The target was the secretion system C-terminal sorting domain-containing protein from Salegentibacter.

Target sequence: MKKLLKNSLLLVVLVTGINMYAADRVEVSVDKGQTLIVELDNVSTVSLEDASGFILFKDSPALDGNYKKQIDFSRIPAGTYFLNTEDLNGIYTTEIKKSSTGISIEDKTAAVVFKPIYRVESKKVKFFLTNPAETSATLKVYDATGKLVGEVKGKGYTMNKTLDFSKMPKGEYTFTLNVADKTVTEKLSI

Starting binder sequence: SEEERVEYLKKHLAWIVKHIKPKELKEILESILDSINKNGVWDDQDAKNLIQQLIDEAEEKIKQ

All structures and effects reported here came from a prediction model's assessment of the interface, not from measurement.

## Mutant 1: Ala14Asp + Asn39Glu

Ala14Asp + Asn39Glu underperformed the starting binder in silico, leaving that design as the current lead. In binder helix 1, Ala14 had grazed target Ile18, whereas aspartate lay against target Tyr21. In helix 2, Glu39 stayed against target Asn160 but lost the backbone hydrogen bond to target Lys126. Both substitutions added negative charge, and either could have been responsible.

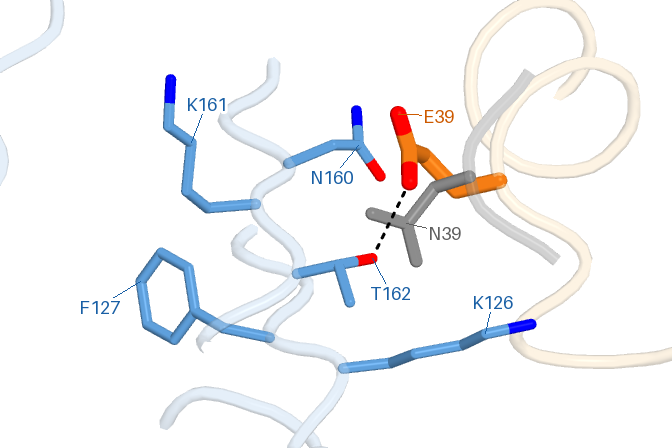
Asn39Glu near target Lys126 and Asn160, with the old side chain gray, the new one orange and target residues blue. Here and below, any dashes link polar atoms that lie close in one sampled model; the description keeps to bonds found in a majority of the models.

## Mutant 2: Trp15Tyr + Asn39Gln

Trp15Tyr + Asn39Gln was predicted to be strongly deleterious. Binder Trp15, in helix 1, had spread its indole across target Tyr92, Ala110, Ala111, Val112 and Phe114. Tyrosine's smaller ring may have covered this hydrophobic patch poorly, but the mutant could not be placed reliably, and the effect of Asn39Gln could not be separated.

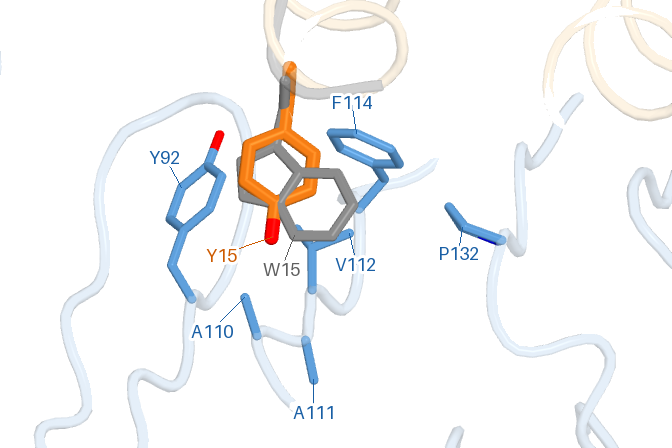
Trp15Tyr, overlaid on the current lead's pose, among target Tyr92, Val112 and Phe114.

## Mutant 3: Ala14Leu

Ala14Leu underperformed the current lead in silico. Leucine found no lasting contact to replace alanine's light touch on target Ile18. The binder also shifted, and its Glu2 lost a salt bridge to target Arg119, suggesting that extra bulk here disturbed the seating of helix 1.

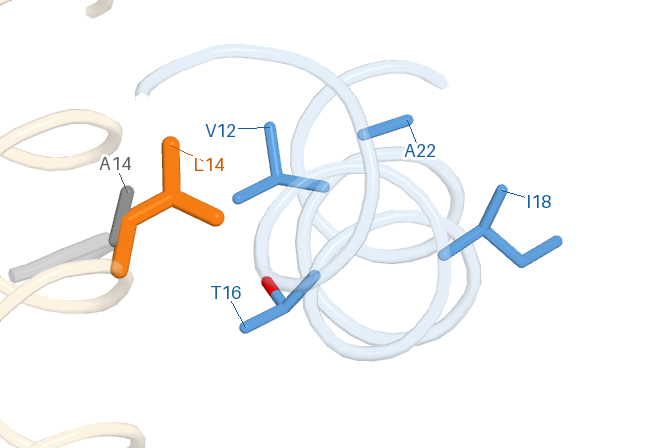
Ala14Leu near target Ile18 and Ala22.

## Mutant 4: Gly40Ser

Gly40Ser was predicted to be neutral and was not kept. In the loop after binder helix 2, both residues made a backbone hydrogen bond to target Arg119, an interaction that need not depend on the side chain. Binder Ser35 lost its hydrogen bond to target Asn160 at no evident cost.

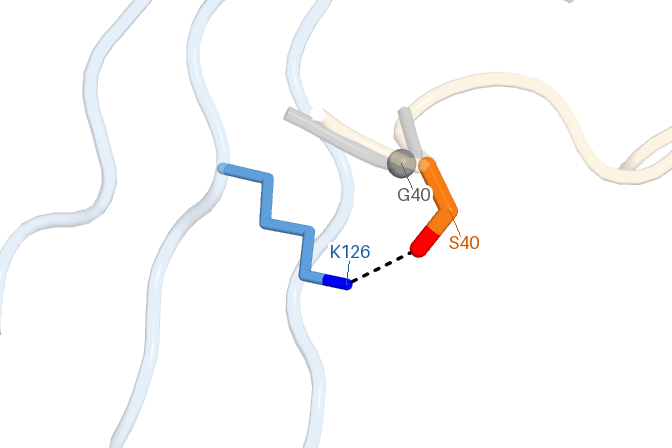
Gly40Ser beside target Lys126.

## Mutant 5: Lys10Ile + Glu57Ala

Together, Lys10Ile + Glu57Ala underperformed in silico. Binder Lys10 in helix 1 had rested on target Tyr21, and binder Glu57 in helix 3 on target Leu10. Neither replacement held a contact, although binder Leu50 now reached target Leu10. Long charged side chains can pack through their methylene groups, so lost reach at either position may have mattered.

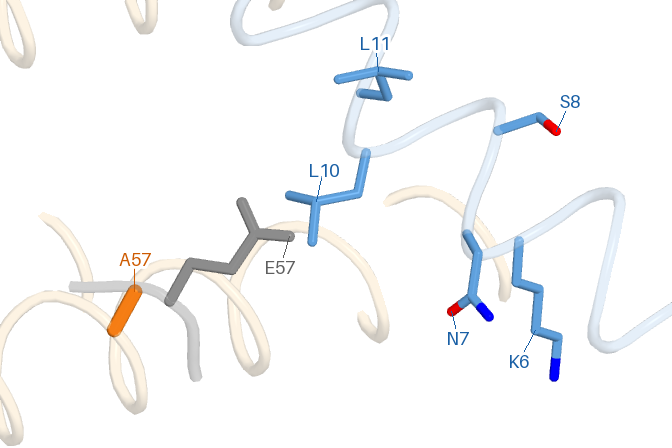
Glu57Ala near target Leu10 and Leu11.

## Mutant 6: Glu27Lys

The charge reversal Glu27Lys made no appreciable difference in silico, and the current lead stood. Glutamate in binder helix 2 had both hydrogen-bonded to and leaned against target Tyr157. Lysine kept only the packing, implying that neither the bond nor the negative charge was essential.

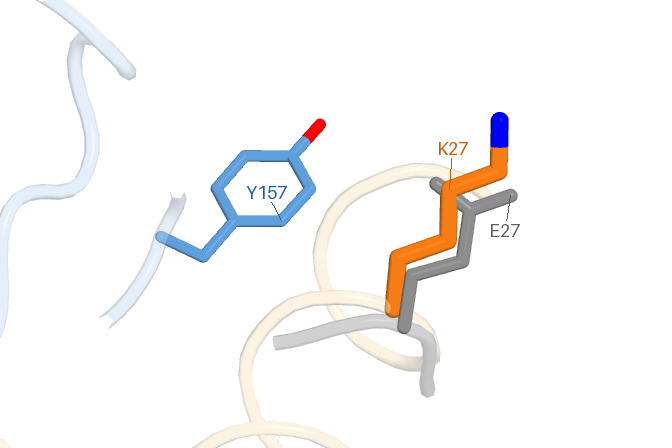
Glu27Lys beside target Tyr157.

## Mutant 7: Leu13Val + Trp15Tyr

Leu13Val + Trp15Tyr underperformed by a wide margin in silico, yielding no trustworthy pose. Binder Leu13 had made no consistent target contact, though shortening it could have affected the binder's fold. Two heavy losses now shared Trp15Tyr, casting suspicion on that substitution without isolating it.

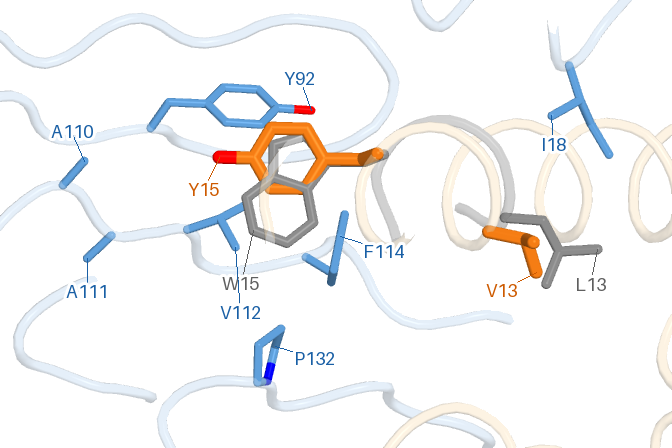
Leu13Val + Trp15Tyr with target Ile18, Tyr92, Val112 and Phe114.

## Mutant 8: Ile16Leu + Glu27Lys

Ile16Leu + Glu27Lys was predicted to be beneficial and became the current lead, carrying both substitutions forward. In binder helix 1, Leu16 retained isoleucine's contact with target Phe114 and added target Pro132. Binder Glu24 joined Lys27 against target Tyr157, and binder His12 gained a hydrogen bond to the backbone of target Asn89.

Because Glu27Lys alone had been neutral, the gain probably came from Ile16Leu, by itself or in combination. Leucine branches farther from the backbone than isoleucine, which may have suited this nonpolar surface better.

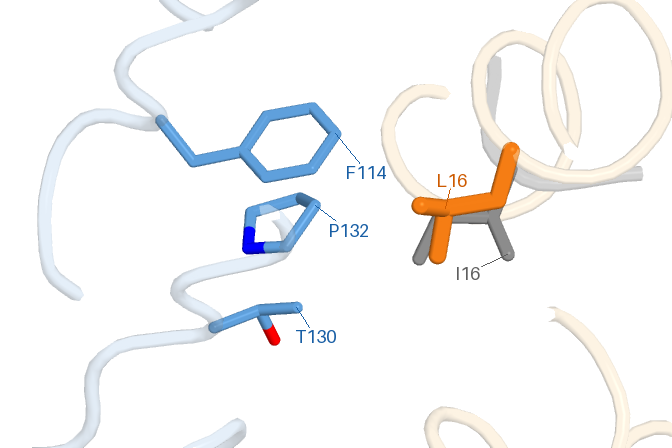
Ile16Leu among target Phe114, Thr130 and Pro132.

## Mutant 9: Gln53Trp

Gln53Trp roughly matched the current lead in silico and was set aside. Glutamine in binder helix 3 had no regular target partner, while tryptophan lay against target Leu10 and Leu14. Binder Asn39 meanwhile lost a hydrogen bond to target Asn160. Added hydrophobic contact thus brought no net benefit.

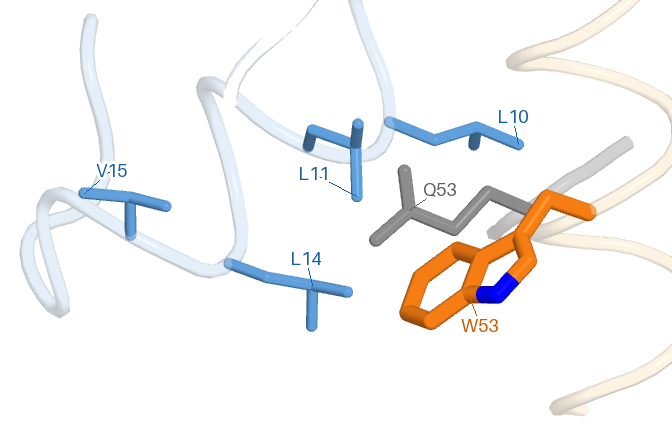
Gln53Trp near target Leu10 and Leu14.

## Mutant 10: Ala14Ser

The prediction for Ala14Ser was neutral, so alanine stayed. In the current lead it touched target Ile18 and Tyr21, and serine kept only the latter. Binder Asn39 switched its hydrogen bond from target Asn160 to Thr162, and binder Leu54 reached target Leu14. Set beside Ala14Leu, this suggested that a small residue suited the position.

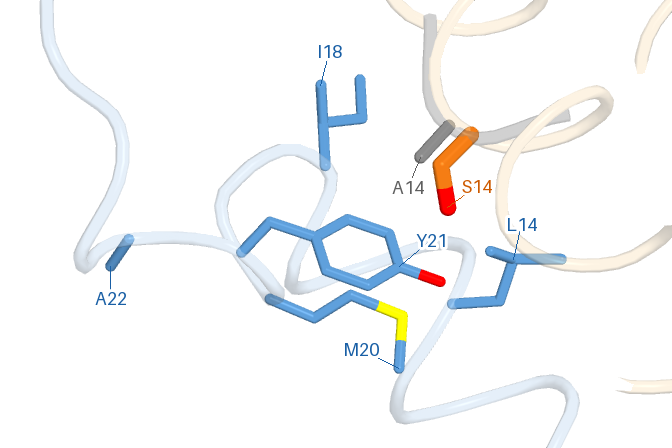
Ala14Ser near target Ile18 and Tyr21.

## Mutant 11: Ser35Thr + Val41Lys

Ser35Thr + Val41Lys sharply underperformed in silico. Ser35, in binder helix 2, had sat against target Phe128 and hydrogen-bonded to target Thr158 and Asn160. Threonine touched all three but lost the bond to Asn160. In the binder loop, Lys41 exchanged valine's contacts with target Phe128 and Arg119 for packing against target Lys126, and contacts rearranged elsewhere too.

Losing the Asn160 bond had been harmless with Gly40Ser. Crowding by threonine's methyl group, or a positive charge introduced near basic target residues, therefore seemed likelier causes, though neither was tested alone.

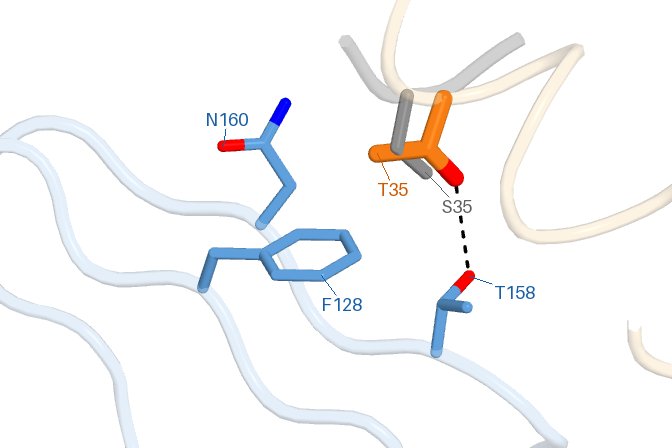
Ser35Thr among target Phe128, Thr158 and Asn160.

## Mutant 12: Ser35Tyr + Gln53Ile

A strongly deleterious effect was predicted for Ser35Tyr + Gln53Ile. Binder Tyr35 pressed against target Phe128 and Asn160 without either of serine's hydrogen bonds, while binder Ile53 only brushed target Leu11. The salt bridge from binder Glu2 to target Arg119 also disappeared. Since position 53 had tolerated tryptophan, bulk at position 35 was the more plausible, though unproven, cause.

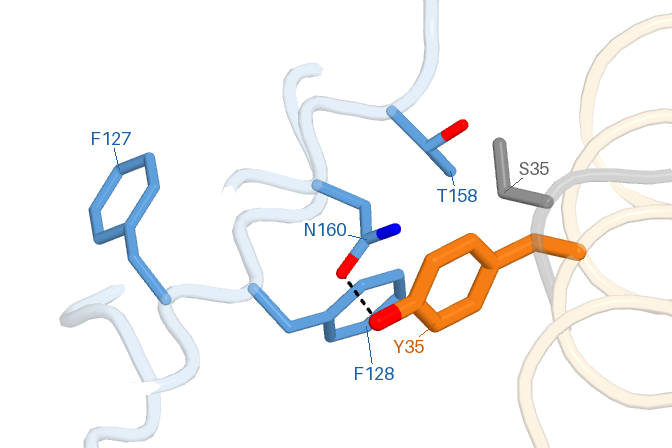
Ser35Tyr among target Phe128, Thr158 and Asn160.

## Mutant 13: Arg5Val + Lys11Ala

Arg5Val + Lys11Ala came out neutral in silico and was not adopted. In binder helix 1, Val5 still touched target Ile117 but gave up arginine's contact with the like-charged target Arg119. Binder Ala11 kept target Asn89 and lost target Tyr21. Relief of repulsion may have offset lost packing, or neither may have mattered much.

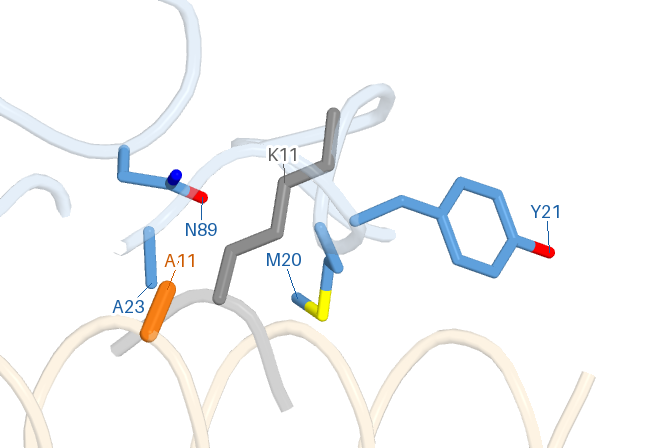
Lys11Ala near target Tyr21 and Asn89.

## Mutant 14: Asn49Gln

Asn49Gln was predicted to be neutral, leaving the current lead unchanged. Asparagine in binder helix 3 had no persistent target contact, and the longer glutamine merely skimmed target Asn7. Binder Tyr8 lost its contacts with target Asn89 and Lys115, which therefore appeared dispensable.

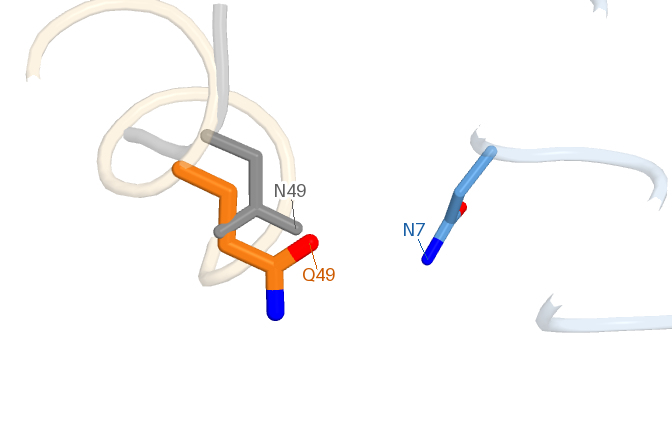
Asn49Gln beside target Asn7.

## Mutant 15: Trp15Arg

Trp15Arg greatly underperformed in silico. Arginine formed a salt bridge with target Asp87 and still met target Tyr92 and Phe114, but it lost target Ala110, Ala111 and Val112, and the binder shifted. This single substitution isolated the importance of Trp15: a new charge pair apparently could not replace its broad nonpolar surface.

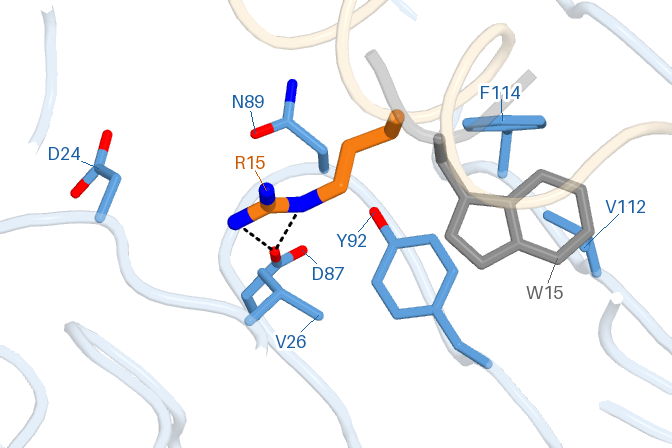
Trp15Arg among target Asp87, Tyr92, Val112 and Phe114.

## Mutant 16: Trp42Val

Trp42Val greatly outperformed the current lead in silico and replaced it. Tryptophan in the binder loop had lain on target Ile117 and Phe128, whereas valine only grazed target Arg119. However, binder Ile36 now reached target Phe128 and binder Val41 reached target Ile117, while binder Tyr8 let go of target Asn89 and Lys115. The bulky indole may have kept its neighbors from settling onto the target's strands.

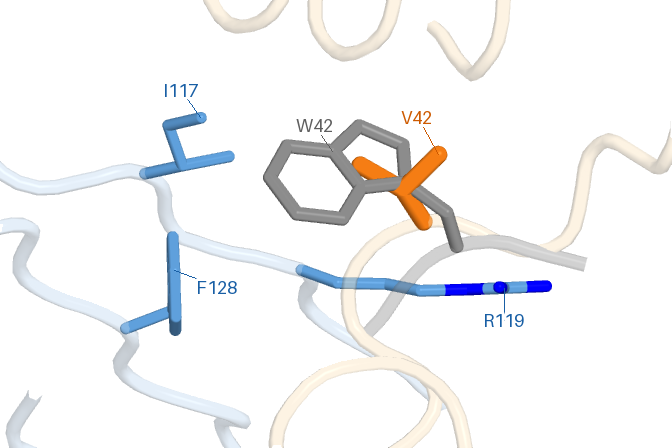
Trp42Val near target Ile117, Arg119 and Phe128.

## What the predictions favored

The best design overall carried Ile16Leu + Glu27Lys + Trp42Val. It far outperformed the starting binder in silico, with a confidently predicted interface.

Final binder sequence: SEEERVEYLKKHLAWLVKHIKPKELKKILESILDSINKNGVVDDQDAKNLIQQLIDEAEEKIKQ

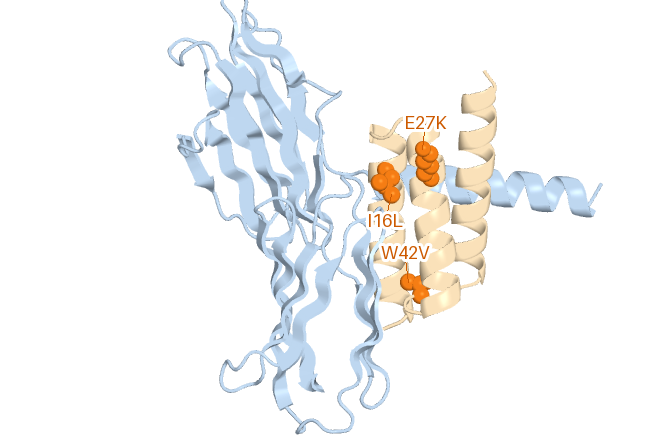
The final complex, with the target pale blue, the binder pale orange and side chains differing from the start as orange spheres.

The predictions favored hydrophobic coverage of two patches on the target's strands. Around target Tyr92, Phe114 and Pro132, they preferred tryptophan at binder position 15 and leucine at 16. Around target Ile117 and Phe128, the best design used aliphatic side chains at binder positions 32, 36 and 41, with compact valine rather than tryptophan at 42. Polar contacts bordered this packing: binder Ser31 and Ser35 bonded to target Thr158, binder Asn39 to target Lys126, and binder Glu2 and Gly40 to target Arg119.

The predictions disfavored replacing binder Trp15 or placing leucine at position 14. On evidence from paired substitutions only, they also argued against enlarging binder Ser35 or placing lysine at 41. Binder positions 27, 49 and 53 tolerated change, but extra contacts from helix 3 brought no predicted gain.